The target is a bacterial HicB family antitoxin from a type II toxin-antitoxin system.

Target sequence: MATRKIDISYSESGHGWVARVTTTAPRKTSHVVRVSRAELERYGGGDVHELLRRSFEFLLDREANTSILPEFDLGTIERYFPEYRAAMKRS

Starting nanobody sequence: QVQLQESGGGLVQPGGSLRLSCAASGFTLSGVLLSWVRQAPGEGREWVSSIYPRSGKKYYADSVKGRFTIARDNVKNTLYLLMDSLKSDDTAVYYCARHTREGGLPSVSWGQGTQVTVSS

All structures and outcomes described here are computed predictions, and none has been tested experimentally.

## Round 1: Lys57Tyr, Tyr59Asp, Arg101Lys

In the binder's CDR2, Lys57 grazes target Asp61 and Tyr59 rests on target Arg62. In CDR3, Arg101 forms a salt bridge with target Glu63 and lies against target Tyr80. One would expect the triple mutant to bind far more weakly than the starting design, which remains the template for further mutation. No reliable complex emerges, and the loss cannot be assigned to any one change.

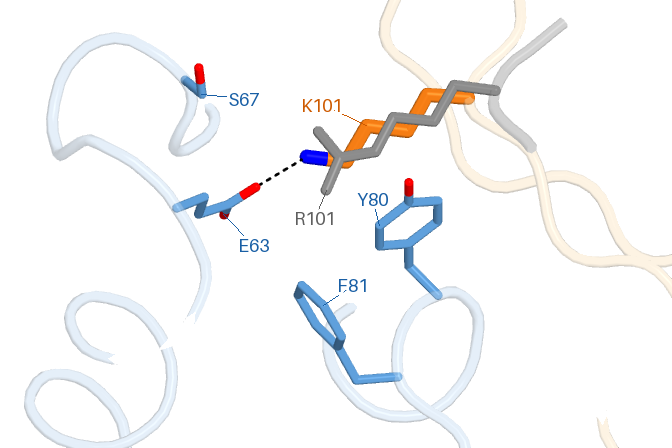
Arg101Lys beside target Glu63, Ser67, Tyr80 and Phe81, with the old side chain gray, the new one orange and the target blue. Dashes in these pictures mark polar contacts in a single prediction; only those that persist from model to model count as bonds in the text.

## Round 2: Leu33Trp, Tyr59Trp, Pro106Leu

Three binder residues grow: Leu33 in CDR1, which contacts target Pro82; Tyr59, on target Arg62; and Pro106 in CDR3, on target Arg79 and Tyr80. Together, the mutations shift predicted binding very unfavorably. The variant cannot be placed with confidence, perhaps because the tryptophans crowd the interface.

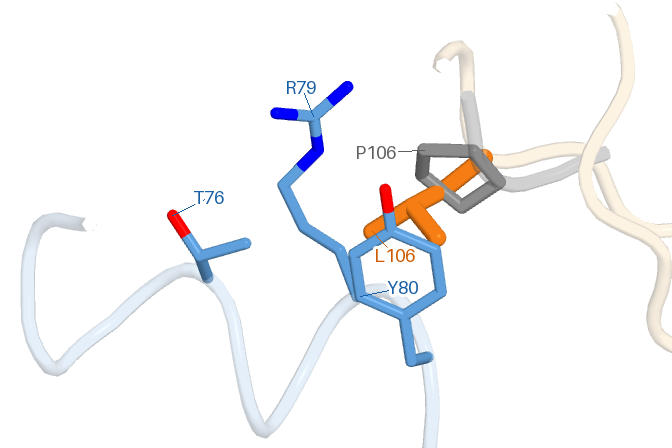
Pro106Leu, overlaid on the template's pose, with target Thr76, Arg79 and Tyr80.

## Round 3: Val32Ala, Leu105Asp, Pro106Val

Val32 in CDR1 has no steady target contact, while in CDR3 Leu105 brushes target Tyr80 and Pro106 sits against target Arg79 and Tyr80. The predicted result is a gain in binding, and this variant becomes the template. Val106 keeps the proline's partners, and binder Leu33 and His99 now reach target Tyr80, although binder Gly104 loses its backbone hydrogen bond there. Removing proline's constraint may let the loop settle better, but this round does not separate the mutations.

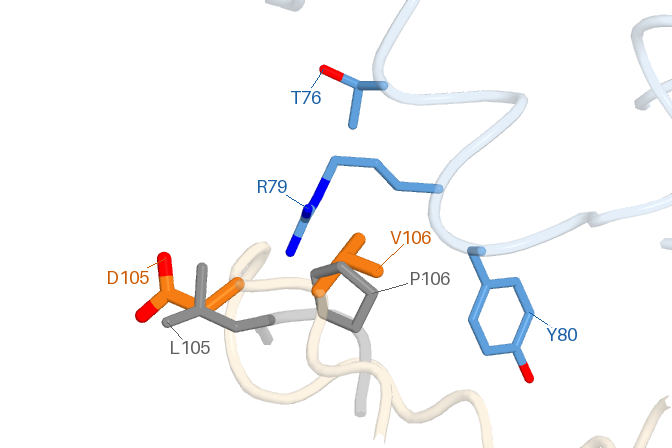
Pro106Val and Leu105Asp with target Thr76, Arg79 and Tyr80.

## Round 4: Ser50Asp, Tyr52Phe, Arg101Ser

Ser50 and Tyr52 in CDR2 both hydrogen-bond to target Glu83, and Tyr52 also bonds to target Arg62. Arg101 pairs with target Glu63. Introducing these mutations sharply decreases predicted affinity and leaves no dependable pose. Plausible causes include a new negative charge beside Glu83, the missing tyrosine hydroxyl and the lost salt bridge.

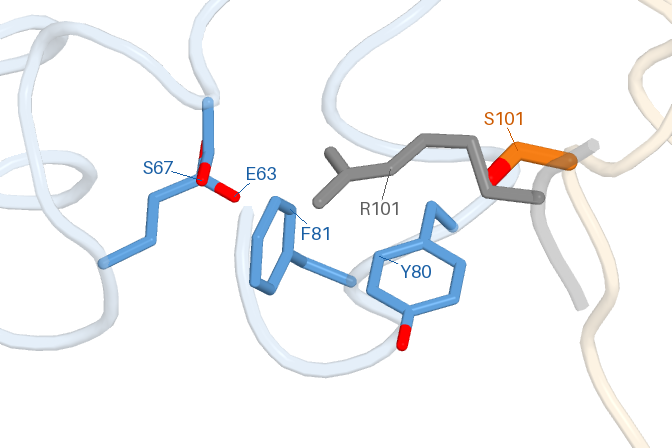
Arg101Ser, overlaid on the template's pose, with target Glu63, Ser67, Tyr80 and Phe81.

## Round 5: Thr100Val

Thr100 in CDR3, which only skims target Tyr80, trades its hydroxyl for a methyl group. The mutation reads as a gain for modelled binding and is carried forward. Val100 itself still hardly meets the target, but binder Arg101 gains a hydrogen bond to the backbone of target Ser67. Binder Asp105 also forms a salt bridge with target Arg79, against which binder Val108 now rests. The benefit therefore seems indirect, arising through the shape of the loop.

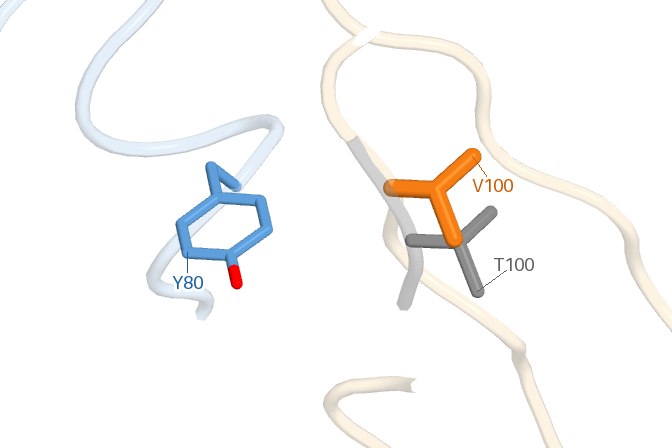
Thr100Val with target Tyr80.

## Round 6: His99Ala

His99 in CDR3 hydrogen-bonds to the backbone of target Arg79 and contacts target Tyr80 and Pro82. The alanine variant is expected to bind much more weakly than the template. Ala99 retains only Tyr80, and binder Leu33, Trp47 and Tyr52 also shed contacts. The imidazole probably supplies both a polar anchor and bulk that a methyl group cannot replace.

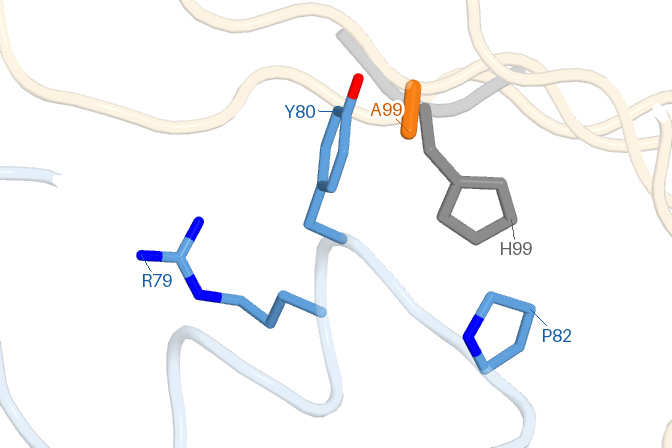
His99Ala with target Arg79, Tyr80 and Pro82.

## Round 7: Tyr59Arg, Arg101Tyr, Val106Tyr

Binder Tyr59 leans on target Arg62, Arg101 engages target Glu63, Ser67 and Tyr80, and Val106 covers target Arg79 and Tyr80. Placed in the template, the mutations shift computed binding strongly for the worse. With no credible pose, charge repulsion at position 59 and crowding in CDR3 remain conjectures.

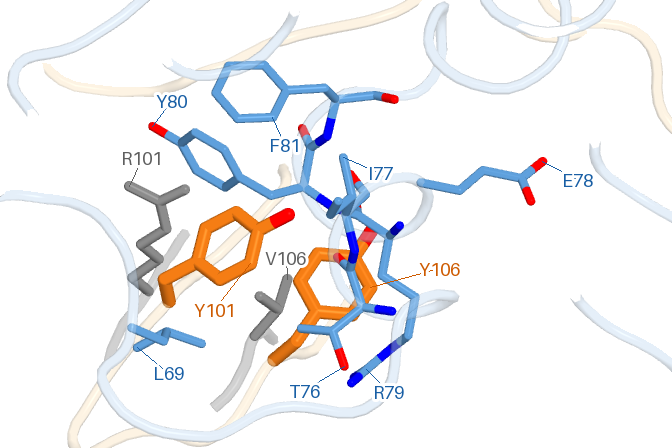
Arg101Tyr and Val106Tyr, overlaid on the template's pose, with target Leu69 and Thr76 through Phe81.

## Round 8: Ser50Gly, Tyr59Asn, Arg101Tyr

Binder Ser50 now only grazes target Pro82 and Glu83, while Tyr59 meets target Arg62 and Arg101 pairs with target Glu63. The prediction for this combination is a large loss of binding. The complex is unresolved, although a neutral tyrosine could not preserve the salt bridge in any pose.

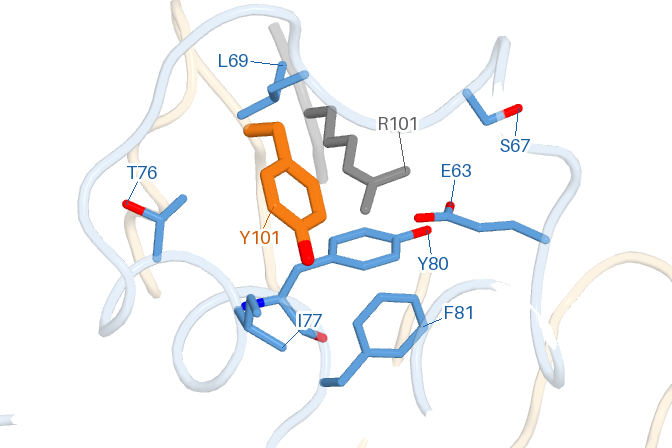
Arg101Tyr, overlaid on the template's pose, with target residues including Glu63, Ser67 and Tyr80.

## Round 9: Ser50Met

Binder Ser50, lightly touching target Pro82 and Glu83, is changed alone. Introducing methionine greatly lowers predicted affinity, and no trustworthy pose is found. The serine may occupy a space too tight for a long side chain, so light contact need not imply room to grow.

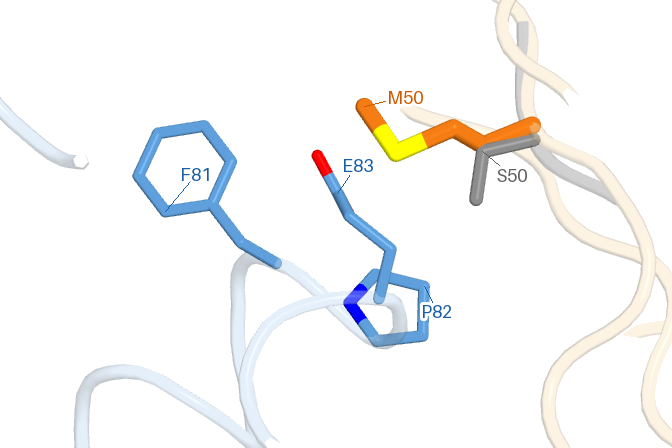
Ser50Met with target Phe81, Pro82 and Glu83.

## Round 10: Ser50Gly, Tyr59Phe, Gly104Ala

These small changes affect Ser50, near target Pro82 and Glu83; Tyr59, on target Arg62; and Gly104 in CDR3, which brushes target Leu69. They amount to a heavy loss for modelled binding. No reliable structure explains it, though adding one glycine and removing another could alter backbone preferences.

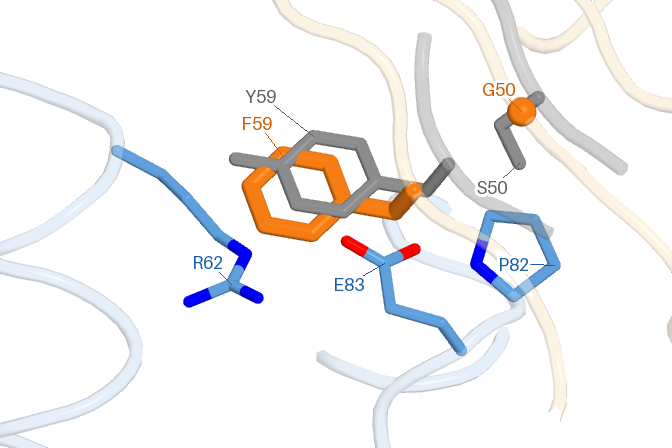
Tyr59Phe and Ser50Gly with target Arg62, Pro82 and Glu83.

## Round 11: Leu33Phe, Tyr59Arg, Gly104Ala

Binder Leu33 spans target Tyr80, Phe81 and Pro82, with Tyr59 on target Arg62 and Gly104 just reaching target Leu69. One would expect this variant to bind far less tightly than the template. Phe33 misses Pro82, Ala104 makes only glancing contacts, and binder His99 loses its bond to target Arg79. Arg59 still lies against Arg62, bringing like charges together, which probably contributes to the loss.

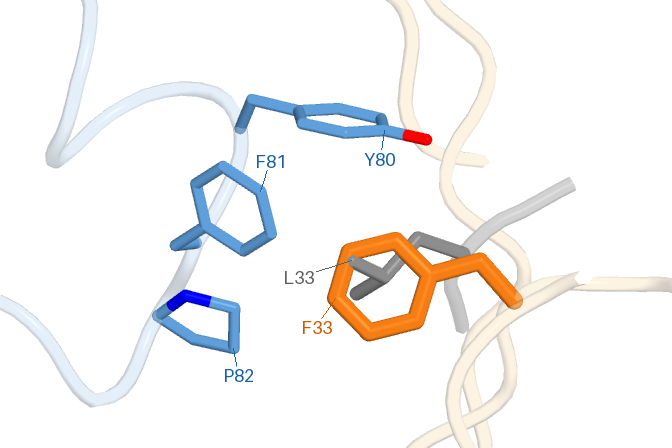
Leu33Phe with target Tyr80, Phe81 and Pro82.

## Round 12: Val106Pro

Binder Val106, which contacts target Arg79 and Tyr80 and bonds to Arg79 through its own backbone, reverts to proline. The reversion shifts predicted binding sharply downward. Proline keeps the packing but not the hydrogen bond, consistent with its lack of an amide hydrogen. Binder Leu33 also leaves target Tyr80 and Phe81, and Tyr52 loses its bond to target Arg62. This suggests that valine contributes to the gain in round 3.

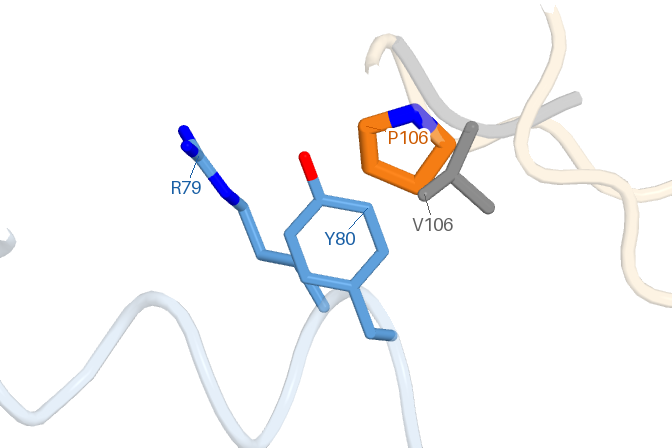
Val106Pro, with the old binder overlaid on the new pose, beside target Arg79 and Tyr80.

## Round 13: Val106Tyr

The same valine, seated on target Arg79 and Tyr80, becomes tyrosine. The computed verdict is a large loss of binding. Tyr106 touches both residues, but Arg79 loses its hydrogen bonds with binder positions 99 and 106 and its salt bridge with binder Asp105. Since tyrosine has an amide hydrogen, the likely cause here is bulk displacing the loop.

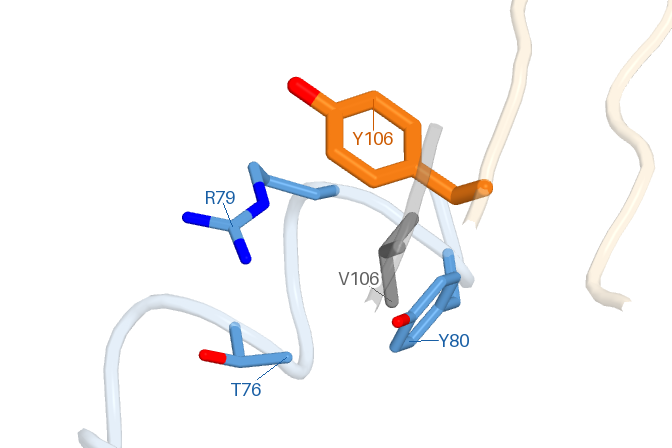
Val106Tyr with target Thr76, Arg79 and Tyr80.

## Round 14: Arg54Gly

Arg54 lies in CDR2 but has no lasting contact with the target. Introducing glycine leaves predicted affinity about the same, and the template is retained. Gly54 likewise finds no partner, suggesting that this side chain matters little to the interface.

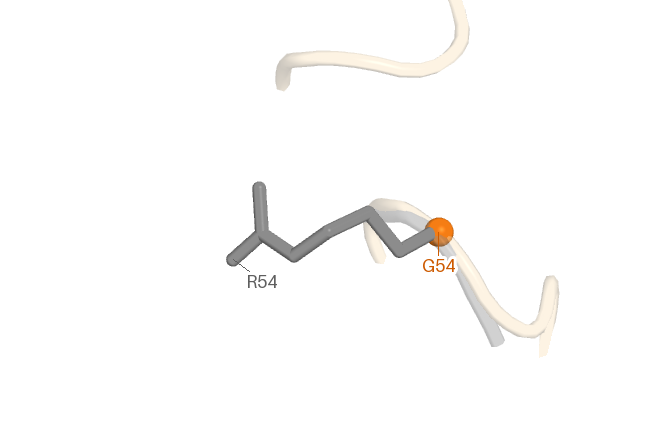
Arg54Gly, with no target residue close enough to draw.

## Round 15: Pro53Phe

The neighboring binder residue, Pro53, makes only marginal contact with target Tyr80. Its replacement registers as a major loss for predicted binding. Phe53 has no steady target contact, and binder Val108 parts from target Arg79. These changes hardly explain so large an effect; the proline may help shape CDR2.

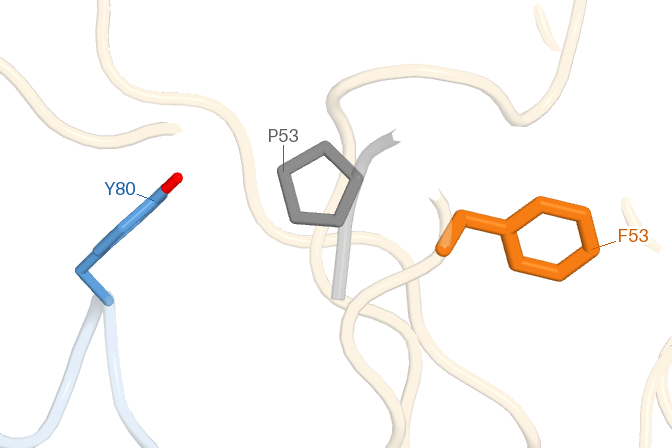
Pro53Phe with target Tyr80.

## Round 16: Tyr52Phe, Tyr59Lys, Val100Pro

Binder Tyr52 bridges target Arg62 and Glu83 by hydrogen bonds, Tyr59 adjoins Arg62, and Val100 skims target Tyr80. The variant is expected to bind much more weakly than the template, and its pose is uncertain. The lost hydroxyl, a positive charge near Arg62 and a constrained CDR3 backbone could each contribute.

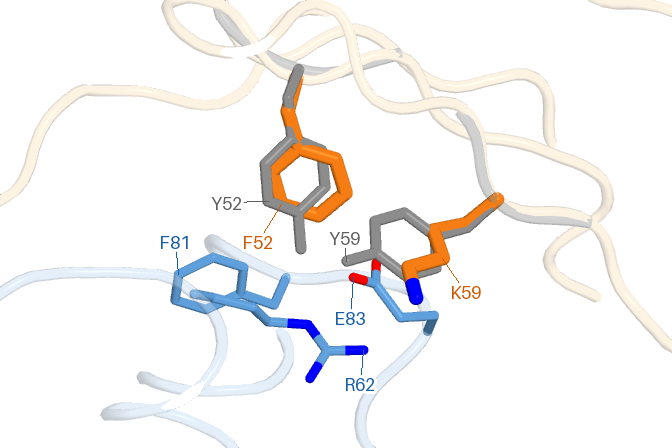
Tyr52Phe and Tyr59Lys, overlaid on the template's pose, with target Arg62, Phe81 and Glu83.

## Round 17: Arg101Lys

Binder Arg101 pairs with target Glu63, bonds to the backbone of target Ser67 and rests on target Tyr80. Lysine shifts predicted binding favorably and enters the template. It preserves all these interactions, while binder Leu33, Trp47 and Tyr52 lose some packing, so the contacts do not explain the gain. The same mutation appears in round 1, showing that a poor combination can contain a change that helps in another setting.

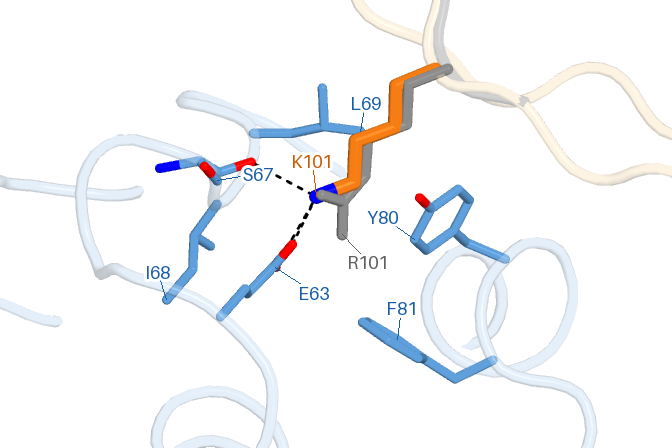
Arg101Lys with target Glu63, Ser67, Ile68, Leu69, Tyr80 and Phe81.

## Round 18: Asp105Arg

This mutation reverses the charge of binder Asp105, the salt-bridge partner of target Arg79. The prediction is essentially no change in binding, and aspartate stays. Arg105 merely brushes target Leu69, while binder Trp47 and Tyr52 regain contact with target Ala86 and Glu83, respectively. Either the bridge is worth little or the recovered packing offsets its loss.

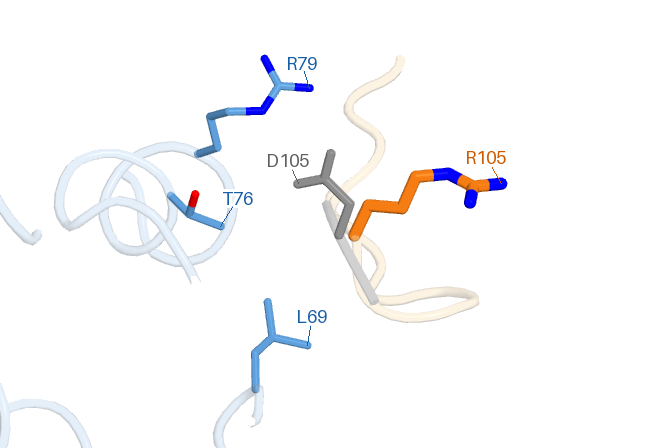
Asp105Arg with target Leu69, Thr76 and Arg79.

## Round 19: Leu33Val

Binder Leu33 now lies against target Tyr80 and Phe81. Introducing valine decreases modelled affinity, so leucine is kept. Val33 holds only Tyr80, and binder Tyr52 loses its hydrogen bond to target Arg62. New packing elsewhere, including binder Ser35 on target Pro82, apparently fails to compensate for the shorter reach.

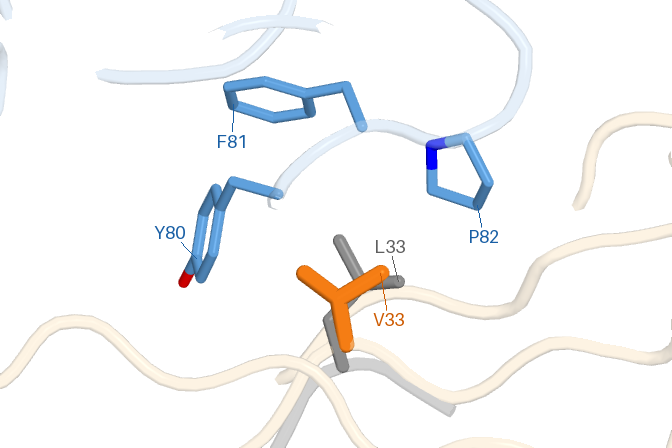
Leu33Val with target Tyr80, Phe81 and Pro82.

## The resulting design

The best design is that of round 17, which carries Val32Ala, Thr100Val, Arg101Lys, Leu105Asp and Pro106Val and is predicted to bind far better than the starting nanobody.

Final sequence: QVQLQESGGGLVQPGGSLRLSCAASGFTLSGALLSWVRQAPGEGREWVSSIYPRSGKKYYADSVKGRFTIARDNVKNTLYLLMDSLKSDDTAVYYCARHVKEGGDVSVSWGQGTQVTVSS

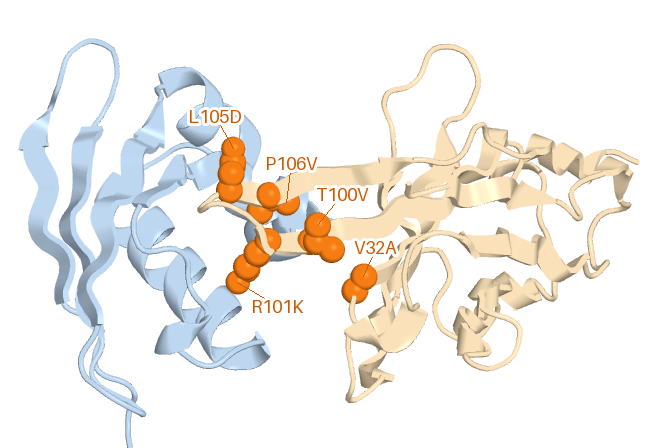
The final complex, with the target pale blue, the binder pale orange and side chains that differ from the start as orange spheres.

The predictions favor a binder that fits closely around target Arg79 through Glu83. On the binder, this means histidine at 99 and compact valine at 106, both hydrogen-bonded to target Arg79, and leucine at 33 against target Tyr80 and Phe81. A positive residue at 101, preferably lysine, suits target Glu63, while valine at 100 appears to support the loop. Framework Trp47 covers target Pro82 and Glu83. Tyrosines at 52 and 59 engage target Arg62 and seem worth keeping, although neither is mutated alone.

The predictions disfavor proline or tyrosine at binder position 106, shortening at 33 or 99, methionine at 50 and phenylalanine at 53. Placing like charges beside target Arg62 or Glu83 also looks unfavorable, on the evidence of combined mutations only. Binder positions 54 and 105 tolerate the substitutions tried and appear to offer the most freedom.